Editing an antibody Fv against phasin

The target is phasin from a Pseudomonadota bacterium: MVNNMDVQKLSQESLDRAMRWFGDWNKNWQAIANEISDYSKRSFEQSTKAFEKLLSAKSMEQAIEIQTDYARRACEDYLQEMTKLGNMYANFAKEVYKPLDTGN

The starting Fv, numbered sequentially along each chain: VH: EVQLQQSGAELVKPGASVKLSCKASGYTFDVHYMHWVKQRPGRGLEWIGRIFPALSTIKYNLKFKSKATLTVDKPSSTAYMQLSSLTSEDSAVYYCAREPGDIDDDNEYWGQGTTLTVSS VL: QAVVTQESALTTSPGETVTLTCRSSTGAVTKYDYANWVQEKPRHLFTGLIGGTTERFPGVPARFSGSLIGNKAALTITGAQTEDEAIYFCALEYLSTWVFGGGTKLTVL

A model of the two together, with the target as the first chain:
């Protein structure tokens, strides 16, 4: 019957949209997880860089400069990362509430 | 798209001060480092300093510490560099440049440059 | 303060591999000097190429690569093209301060 085929086609189209929506949703979560991982890696590298420079410091003044620079950069990079993650979450929220494009 | 639009060319007299501007768009201004660079013909590039707008934390090249003052206006997404006690040595093209680190655009971006001419 | 030294000029031909170098007066260039490479084309067109010594920025052609060779940072262009004729600057980082080299004028004939 034409009505049964129309119902099956509509159900398949709804399933296809749901699968794409979940695929996009999953990609957004992976992007957030990857960014957190990347930030953690960069933070560790900056800590290692600062530690190695401290081992090479030739004066107390140089050691203080190295520690001060590390602390300042760490604060700045933290604010950058929180803003970056906040933007990613806000963008993801927009995708969830975005008006449906019926695929046309 | 990230854009850095710098102010127009300046002609000033020795001893004066000038304030150069760099209008940023296409990214979150407050949390990206902004650098300033000087270019004179035959002298290559000289790094002046950088500012992190959210905290207004600045690092200067020691050579420019008494010459340049970096500030920002966060509401207008504009970075400024004031150059004081101008001499002919300050005649150059000055650039702003954004350090990489944006979510959607991990590139280094440069403004078009502002030509400063200091003459009597 | 450190002085960063680059070749003043290099000439290459299309398809050739050319290496530009970046030397520090204070010692060997390491991965912690965070060498940054930028290209200047006519009308003050600056394009970032490499950051963090080896990290190619998005959209930069794969023929550009950054490395450490000996005690220097190096920018290698594998298979140079005529549009690569430009001035190339390197910069090295120490404690959030940067020092640029004098620039290398690359001519592609």
């Amino acid at each position: 019957m034409v009505n049964n085929m129309d119902v099956q086609k509509l159900s398949q189209e709804s399933l296809d949209r749901a699968m794409r929506w979940f695929g996009d949703w999953n990609k957004n979560w992976q992007a957030i997880a990857n960014e957190i991982s990347d930030y953690s890696k960069r933070s560790f590298e900056q800590s290692t860089k600062a530690f190695e420079k401290l081992l090479s410091a030739k004066s107390m003044e140089q050691a203080i400069e190295i520690q001060t620079d590390y602390a300042r950069r760490a604060c700045e990079d933290y604010l950058q990362e929180m803003t970056k993650l906040g933007n990613m979450y806000a963008n993801f929220a927009k995708e969830v509430y975005k008006p449906l494009d019926t695929g046309n | 798209e990230v854009q850095l639009q710098q102010s127009g060319a300046e002609l000033v007299k020795p001893g004066a001060s000038v304030k150069l501007s760099c209008k940023a768009s296409g990214y979150t201004f407050d949390v990206h480092y902004m650098h300033w660079v000087k270019q004179r013909p035959g002298r290559g590039l000289e790094w002046i300093g950088r500012i992190f707008p959210a905290l207004s934390t600045i690092k200067y090249n020691l050579k420019f510490k008494s010459k340049a003052t970096l500030t920002v206006d966060k509401p207008s997404s504009t970075a400024y560099m004031q150059l004081s006690s101008l001499t002919s040595e300050d005649s150059a093209v000055y650039y702003c440049a954004r350090e990489p680190g944006d979510i959607d655009d991990d590139n280094e971006y440069w403004g078009q440059g502002t030509t400063l001419t200091v003459s009597s | 303060q450190a002085v960063v030294t680059q070749e003043s000029a290099l000439t290459t031909s299309p398809g050739e591999t050319v290496t530009l170098t970046c030397r520090s007066s204070t010692g060997a260039v390491t991965k912690y000097d965070y060498a940054n490479w930028v290209q200047e084309k006519p009308r003050h067109l600056f394009t970032g190429l490499i950051g963090g010594t080896t990290e190619r920025f998005p959209g930069v052609p794969a023929r550009f690569s950054g490395s450490l060779i000996g005690n220097k940072a190096a920018l290698t262009i594998t298979g140079a093209q005529t549009e690569d004729e430009a001035i190339y600057f390197c910069a090295l980082e120490y404690l959030s301060t940067w020092v640029f080299g004098g620039g290398t004028k690359l001519t592609v004939l």

Every structure and outcome here is a computational prediction, not a measurement.

Step 1 is heavy Y33→N / light Y32→R. Heavy Y33 (CDR-H1) hydrogen-bonds to target R73, E76 and D77, while light Y32 (CDR-L1) lies against target K49 and hydrogen-bonds to E52. The variant scores far below the start, which remains the current lead. No reliable pose emerges. Asparagine may be too short to replace the ring, and arginine may be repelled by target K49.

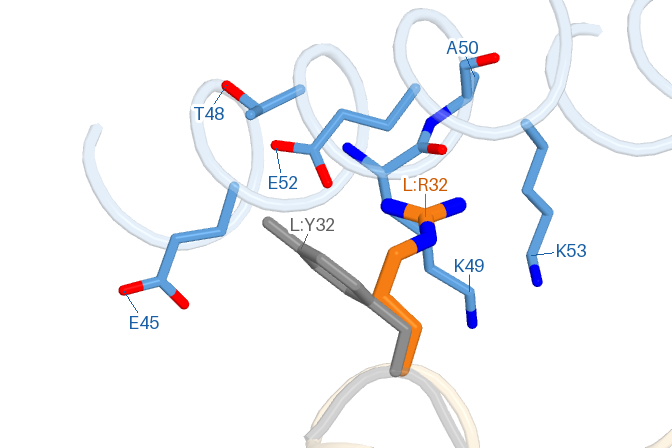
Light Y32→R overlaid on the earlier pose near target K49 and E52, with the old side chain gray, the new one orange and target residues blue. These views use one predicted model apiece and draw its polar contacts as dashes; the text follows the consensus of the predictions, so the two can differ.

Step 2, light Y32→F / light L95→K, changes that same tyrosine and a CDR-L3 leucine nestled against target E65, I66 and D69. The predicted loss is large, with no dependable pose. Despite the nearby acids, lysine may replace leucine's greasy contact poorly, though the missing hydroxyl could also matter.

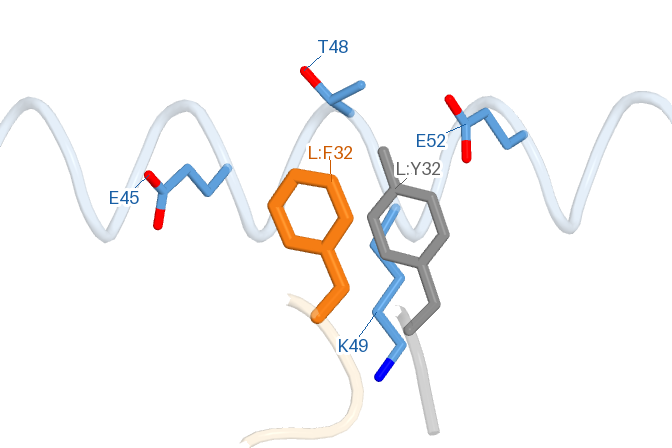
Light Y32→F with target K49 and E52.

Step 3 tries heavy D102→E / light Y94→P. Heavy D102 (CDR-H3) grazes target K84; light Y94 (CDR-L3) rests on target K53 and hydrogen-bonds to Q62. The pair underperforms in silico. The glutamate still only grazes K84, while proline gives up both tyrosine contacts, plausibly the greater cost.

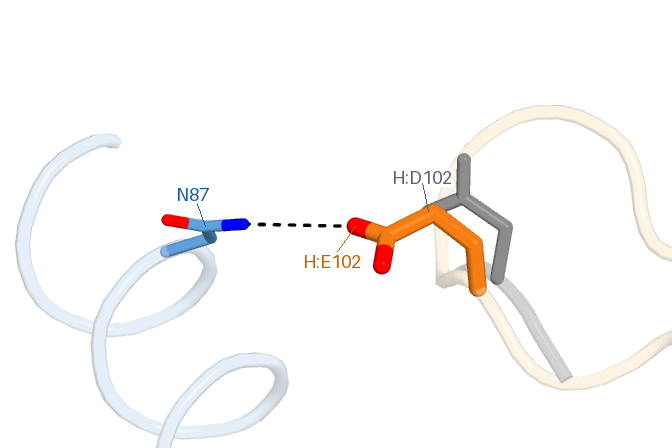
Heavy D102→E with target N87.

Step 4 is heavy I103→V / light S96→R. The CDR-H3 isoleucine leans on target K84, and the CDR-L3 serine hydrogen-bonds to target D69. This scores below the current lead. Valine loses steady contact, and arginine reaches D69 but also crowds target R73, so lost packing and charge repulsion may both contribute.

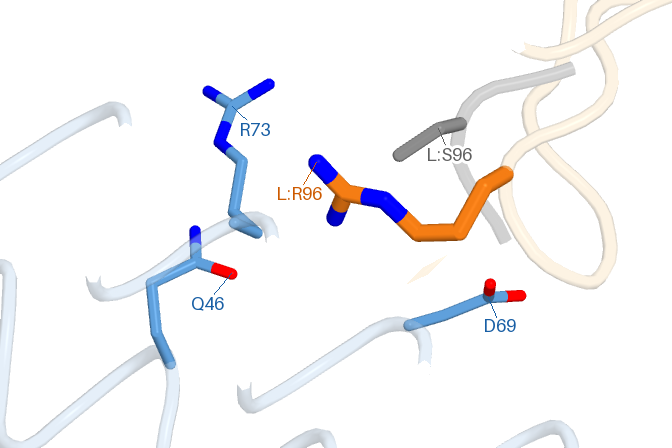
Light S96→R with target D69 and R73.

In step 5, heavy F52→N / light Y34→W, the CDR-H2 phenylalanine covers target E76 and L79, and the CDR-L1 tyrosine touches target K49 and hydrogen-bonds to Q46. A large predicted loss follows, and the placement is uncertain. Asparagine probably covers L79 poorly, while tryptophan adds bulk and lacks the hydroxyl.

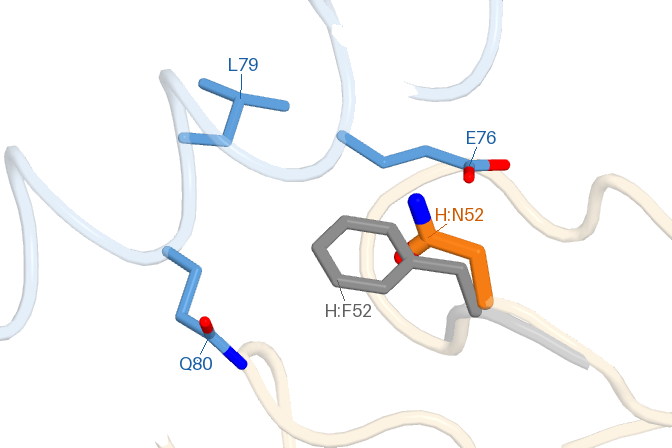
Heavy F52→N overlaid on the earlier pose by target E76, L79 and Q80.

Step 6 makes heavy T57→I / light Y94→K. The CDR-H2 threonine touches target R72 and hydrogen-bonds to E76; the tyrosine rests on target K53. It badly underperforms in silico, without a trustworthy pose. Isoleucine has no hydroxyl to offer E76, and lysine may be repelled by K53.

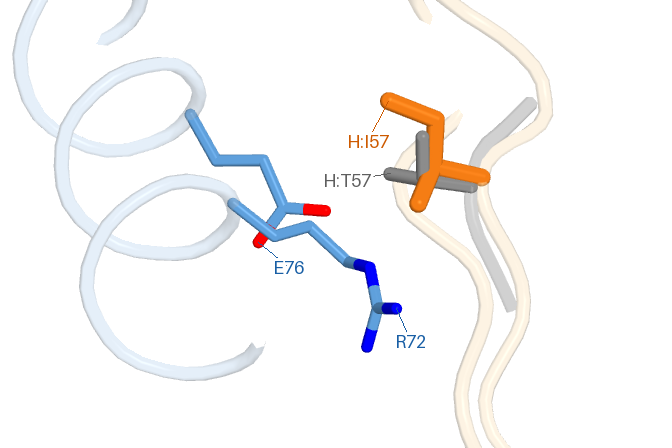
Heavy T57→I overlaid on the earlier pose by target R72 and E76.

Step 7, heavy F52→V / heavy I103→L, alters the ring over target E76 and L79 and the isoleucine against target K84. The result is far below the current lead, with no settled pose. Both residues stay hydrophobic, which suggests that size and shape matter at one or both sites.

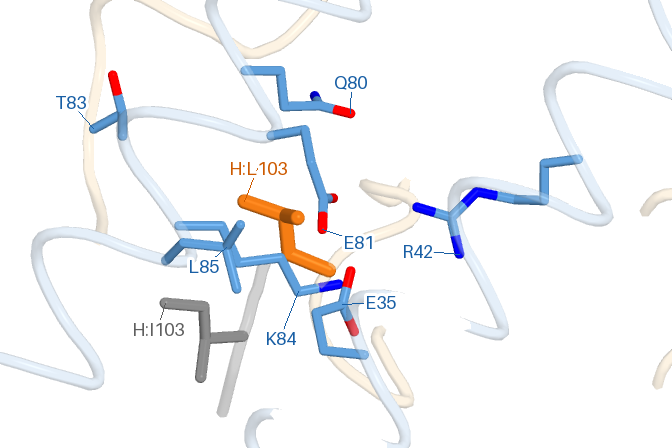
Heavy I103→L overlaid on the earlier pose near target Q80, T83 and K84.

Step 8 is heavy F52→Y / heavy A54→R, both in CDR-H2, where the ring covers target E76 and L79 and the alanine just brushes L79. It is a predicted loss. Tyrosine hydrogen-bonds to the target backbone at E76 and Q80 but leaves L79, and arginine makes only glancing contact. The new bonds may not repay the lost hydrophobic packing.

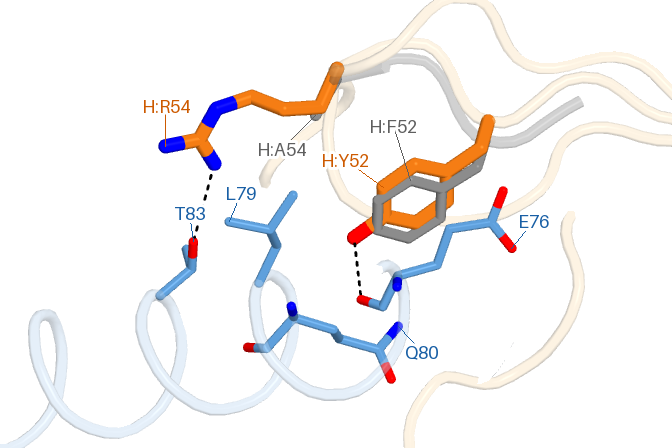
Heavy F52→Y / heavy A54→R with target E76, L79, Q80 and T83.

Step 9 pairs heavy F52→M / light Y32→I, replacing the rings on target E76 and L79 and on target K49 and E52. The prediction is about level, so the current lead stays. The pose changes, however: methionine now meets target E52 and K53, and isoleucine meets target R42 and D77. The tie therefore says little about how either suits the original site.

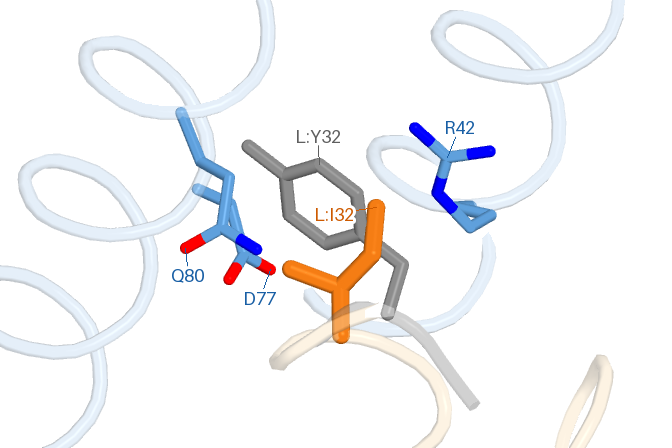
Light Y32→I with target R42, D77 and Q80, the old binder overlaid on the new pose.

Step 10, light Y34→F / light S96→G, changes the residues hydrogen-bonding to target Q46 and D69 respectively. It scores far below the current lead and yields no convincing pose. Both hydroxyls disappear, and glycine may loosen the loop; either change could be responsible.

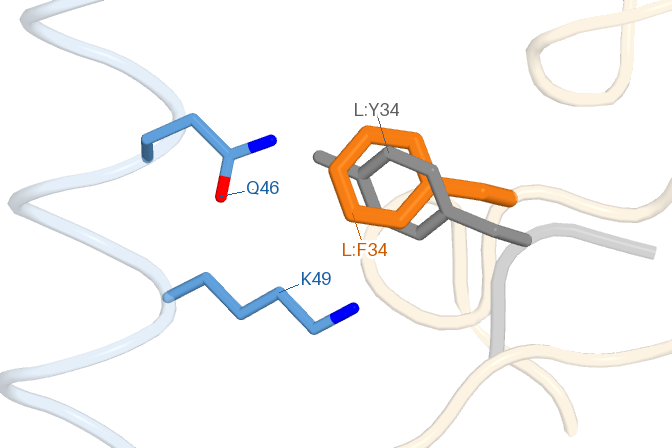
Light Y34→F with target Q46 and K49.

Step 11 is light E93→W / light L95→G in CDR-L3. The glutamate forms a salt bridge with target K49, and the leucine sits against target E65, I66 and D69. The predicted loss is large and the pose unresolved. Removing a charge pair and a hydrophobic contact together probably leaves this loop little grip.

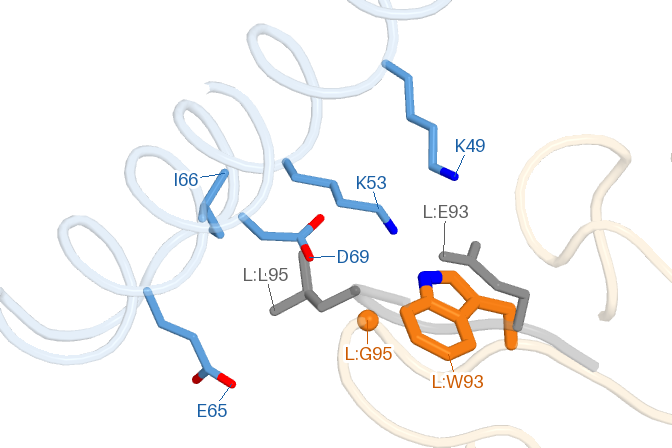
Light E93→W / light L95→G overlaid on the earlier pose by target K49, I66 and D69.

Step 12 tries heavy L55→A / light L95→D. The CDR-H2 leucine contacts target E76 and L79, the light-chain one target E65, I66 and D69. This heavily underperforms in silico, again with no reliable placement. Alanine offers less surface, and aspartate would face two acids, a likely repulsion.

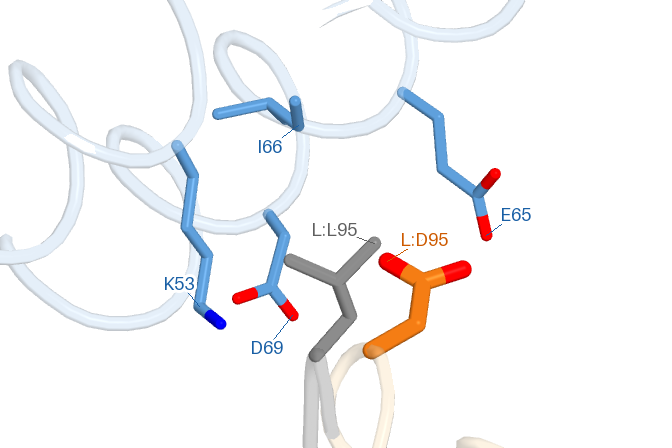
Light L95→D overlaid on the earlier pose by target E65, I66 and D69.

Step 13 is heavy R50→K / heavy G101→V. The CDR-H2 arginine forms a salt bridge with target E76, and the CDR-H3 glycine hardly reaches target Q80. The pair scores above the start and becomes the current lead. Valine now packs against Q80, as does heavy F52. Lysine loses the salt bridge and sits near target R72 and R73, and several hydrogen bonds elsewhere vanish. Added packing is thus the likelier benefit, though neither edit is tested alone.

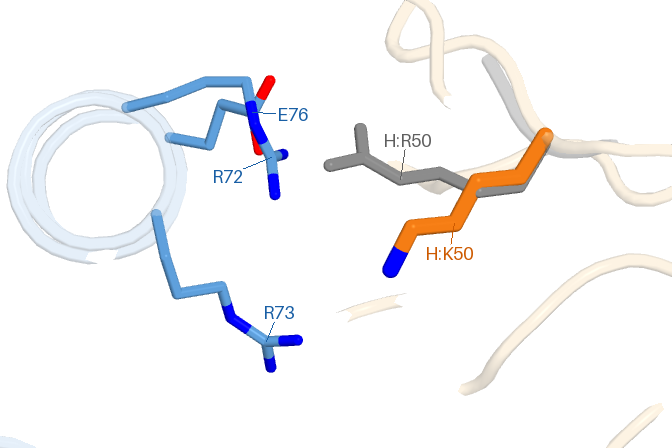
Heavy R50→K with target R72, R73 and E76.

Step 14 makes heavy H32→N / heavy D104→K. The CDR-H1 histidine has no stable target contact, and the CDR-H3 aspartate lies near target D38, a like charge. This is a predicted gain, and both edits carry forward. Asparagine merely brushes target Q80, but lysine forms a salt bridge with D38. Turning repulsion into attraction plausibly helps, even with target R42 nearby.

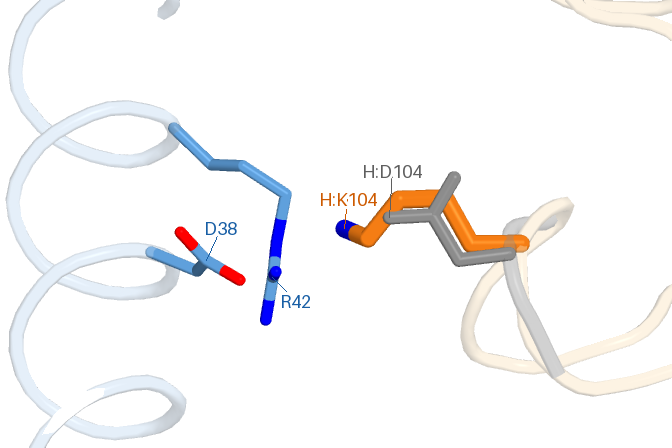
Heavy D104→K with target D38 and R42.

Step 15 is heavy F52→Y / light L95→I. The ring now covers target E76, L79 and Q80, and the leucine still meets target E65, I66 and D69. The variant scores below the current lead. Isoleucine keeps those partners, while tyrosine bonds to the E76 backbone and stops packing on L79 and Q80. That echoes step 8 and casts suspicion on the tyrosine, although heavy D102 also loses a salt bridge to target K84.

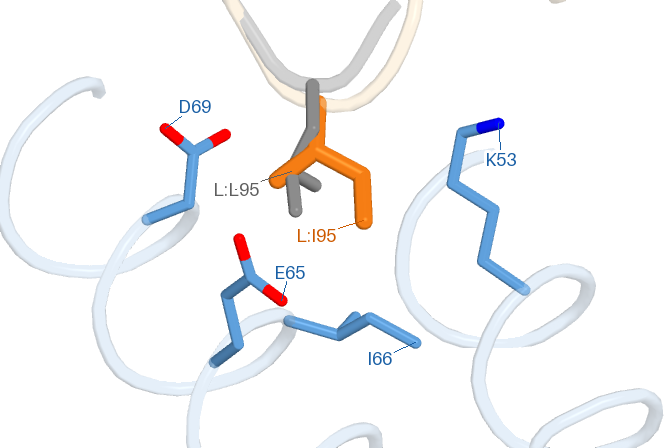
Light L95→I with target E65, I66 and D69.

Step 16 brings heavy D102→N / light Y32→L. In the current lead, the aspartate pairs with target R42 and K84 but sits near target E35, and the tyrosine rests only on target K49. The variant outperforms in silico and takes over as the current lead. Asparagine hydrogen-bonds to target E35 and D38. Leucine fits against target E45, T48 and K49, with its backbone hydrogen-bonding to K49. Relief of repulsion and broader packing could each outweigh the lost salt bridges.

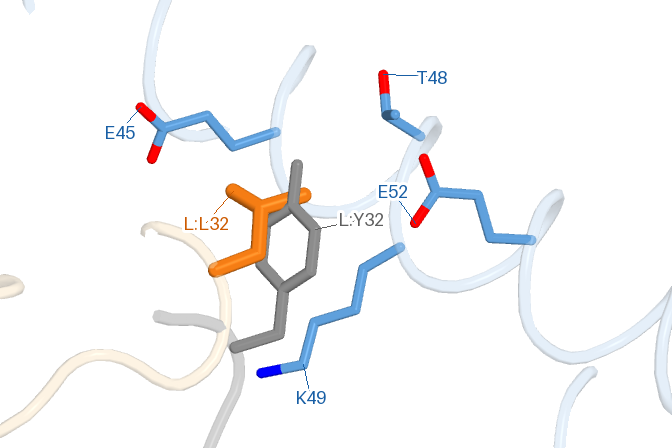
Light Y32→L with target E45, T48 and K49.

Step 17, heavy N102→T / light Y94→R, replaces the amide bonded to target E35 and D38 and the ring on target K53. A large predicted loss results, with no credible pose. Threonine may not span both acids, and arginine, like lysine in step 6, would put positive charge beside K53.

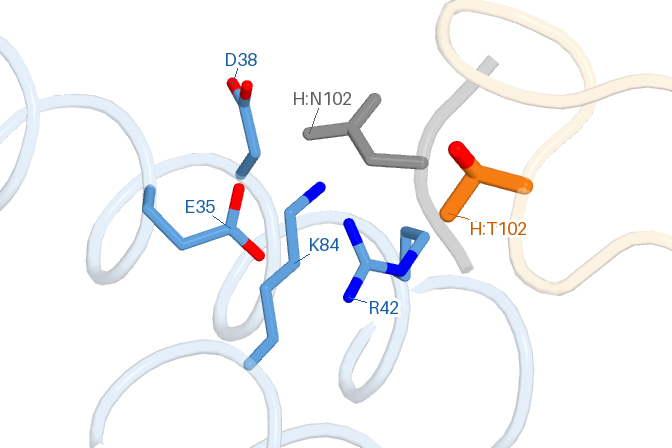
Heavy N102→T with target E35 and D38.

Step 18 is light Y34→E / light S96→A. The tyrosine hydrogen-bonds to target E45 and Q46, the serine to target D69 and R72. It scores far below the current lead. Glutamate gains a salt bridge to target K49, but alanine scarcely reaches D69, and heavy CDR-H3 loses some contacts. As in step 10, the missing hydroxyls are a likely cause.

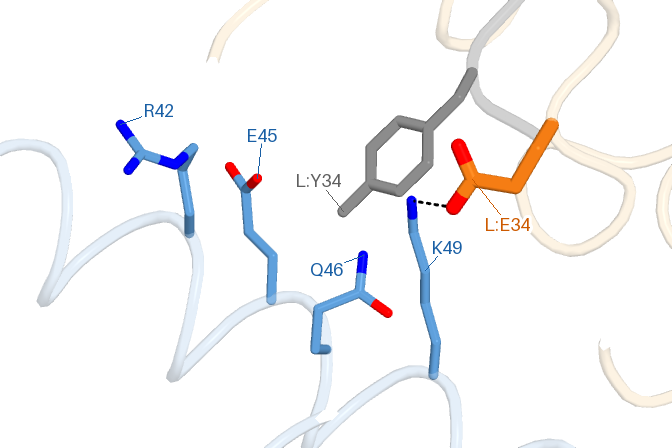
Light Y34→E with target E45, Q46 and K49.

The best design is the one from step 16, carrying heavy H32→N / R50→K / G101→V / D102→N / D104→K and light Y32→L. It scores far above the start, with a confidently predicted interface: VH: EVQLQQSGAELVKPGASVKLSCKASGYTFDVNYMHWVKQRPGRGLEWIGKIFPALSTIKYNLKFKSKATLTVDKPSSTAYMQLSSLTSEDSAVYYCAREPVNIKDDNEYWGQGTTLTVSS VL: QAVVTQESALTTSPGETVTLTCRSSTGAVTKLDYANWVQEKPRHLFTGLIGGTTERFPGVPARFSGSLIGNKAALTITGAQTEDEAIYFCALEYLSTWVFGGGTKLTVL

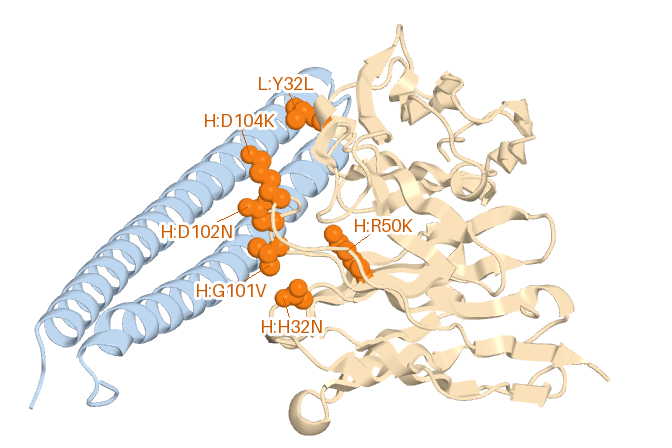
The final complex, with the target pale blue, the binder pale orange and side chains that differ from the start as orange spheres.

On this helical surface, the predictions favor well-fitted hydrophobic side chains among polar contacts: heavy F52 and L55 over target L79, heavy V101 against target Q80 and K84, light L32 along target E45, T48 and K49, and light L95 against target I66. Near target E35 and D38, they favor a neutral amide at heavy 102 and a positive charge at heavy 104 over aspartates.

They also favor keeping the hydroxyl-bearing residues: heavy Y33 and T57 for target E76, light Y34 for target E45 and Q46, and light S96 for target D69 and R72. Light E93 supplies a negative charge for target K49 and R73, and light Y94 a ring for target K53.

The changes to avoid, going by the predictions, are tyrosine or small side chains at heavy 52, charge or glycine at light 95, positive charge at light 94 or 96, and losing those hydroxyls. Since all edits come in pairs, each single-position preference remains an inference.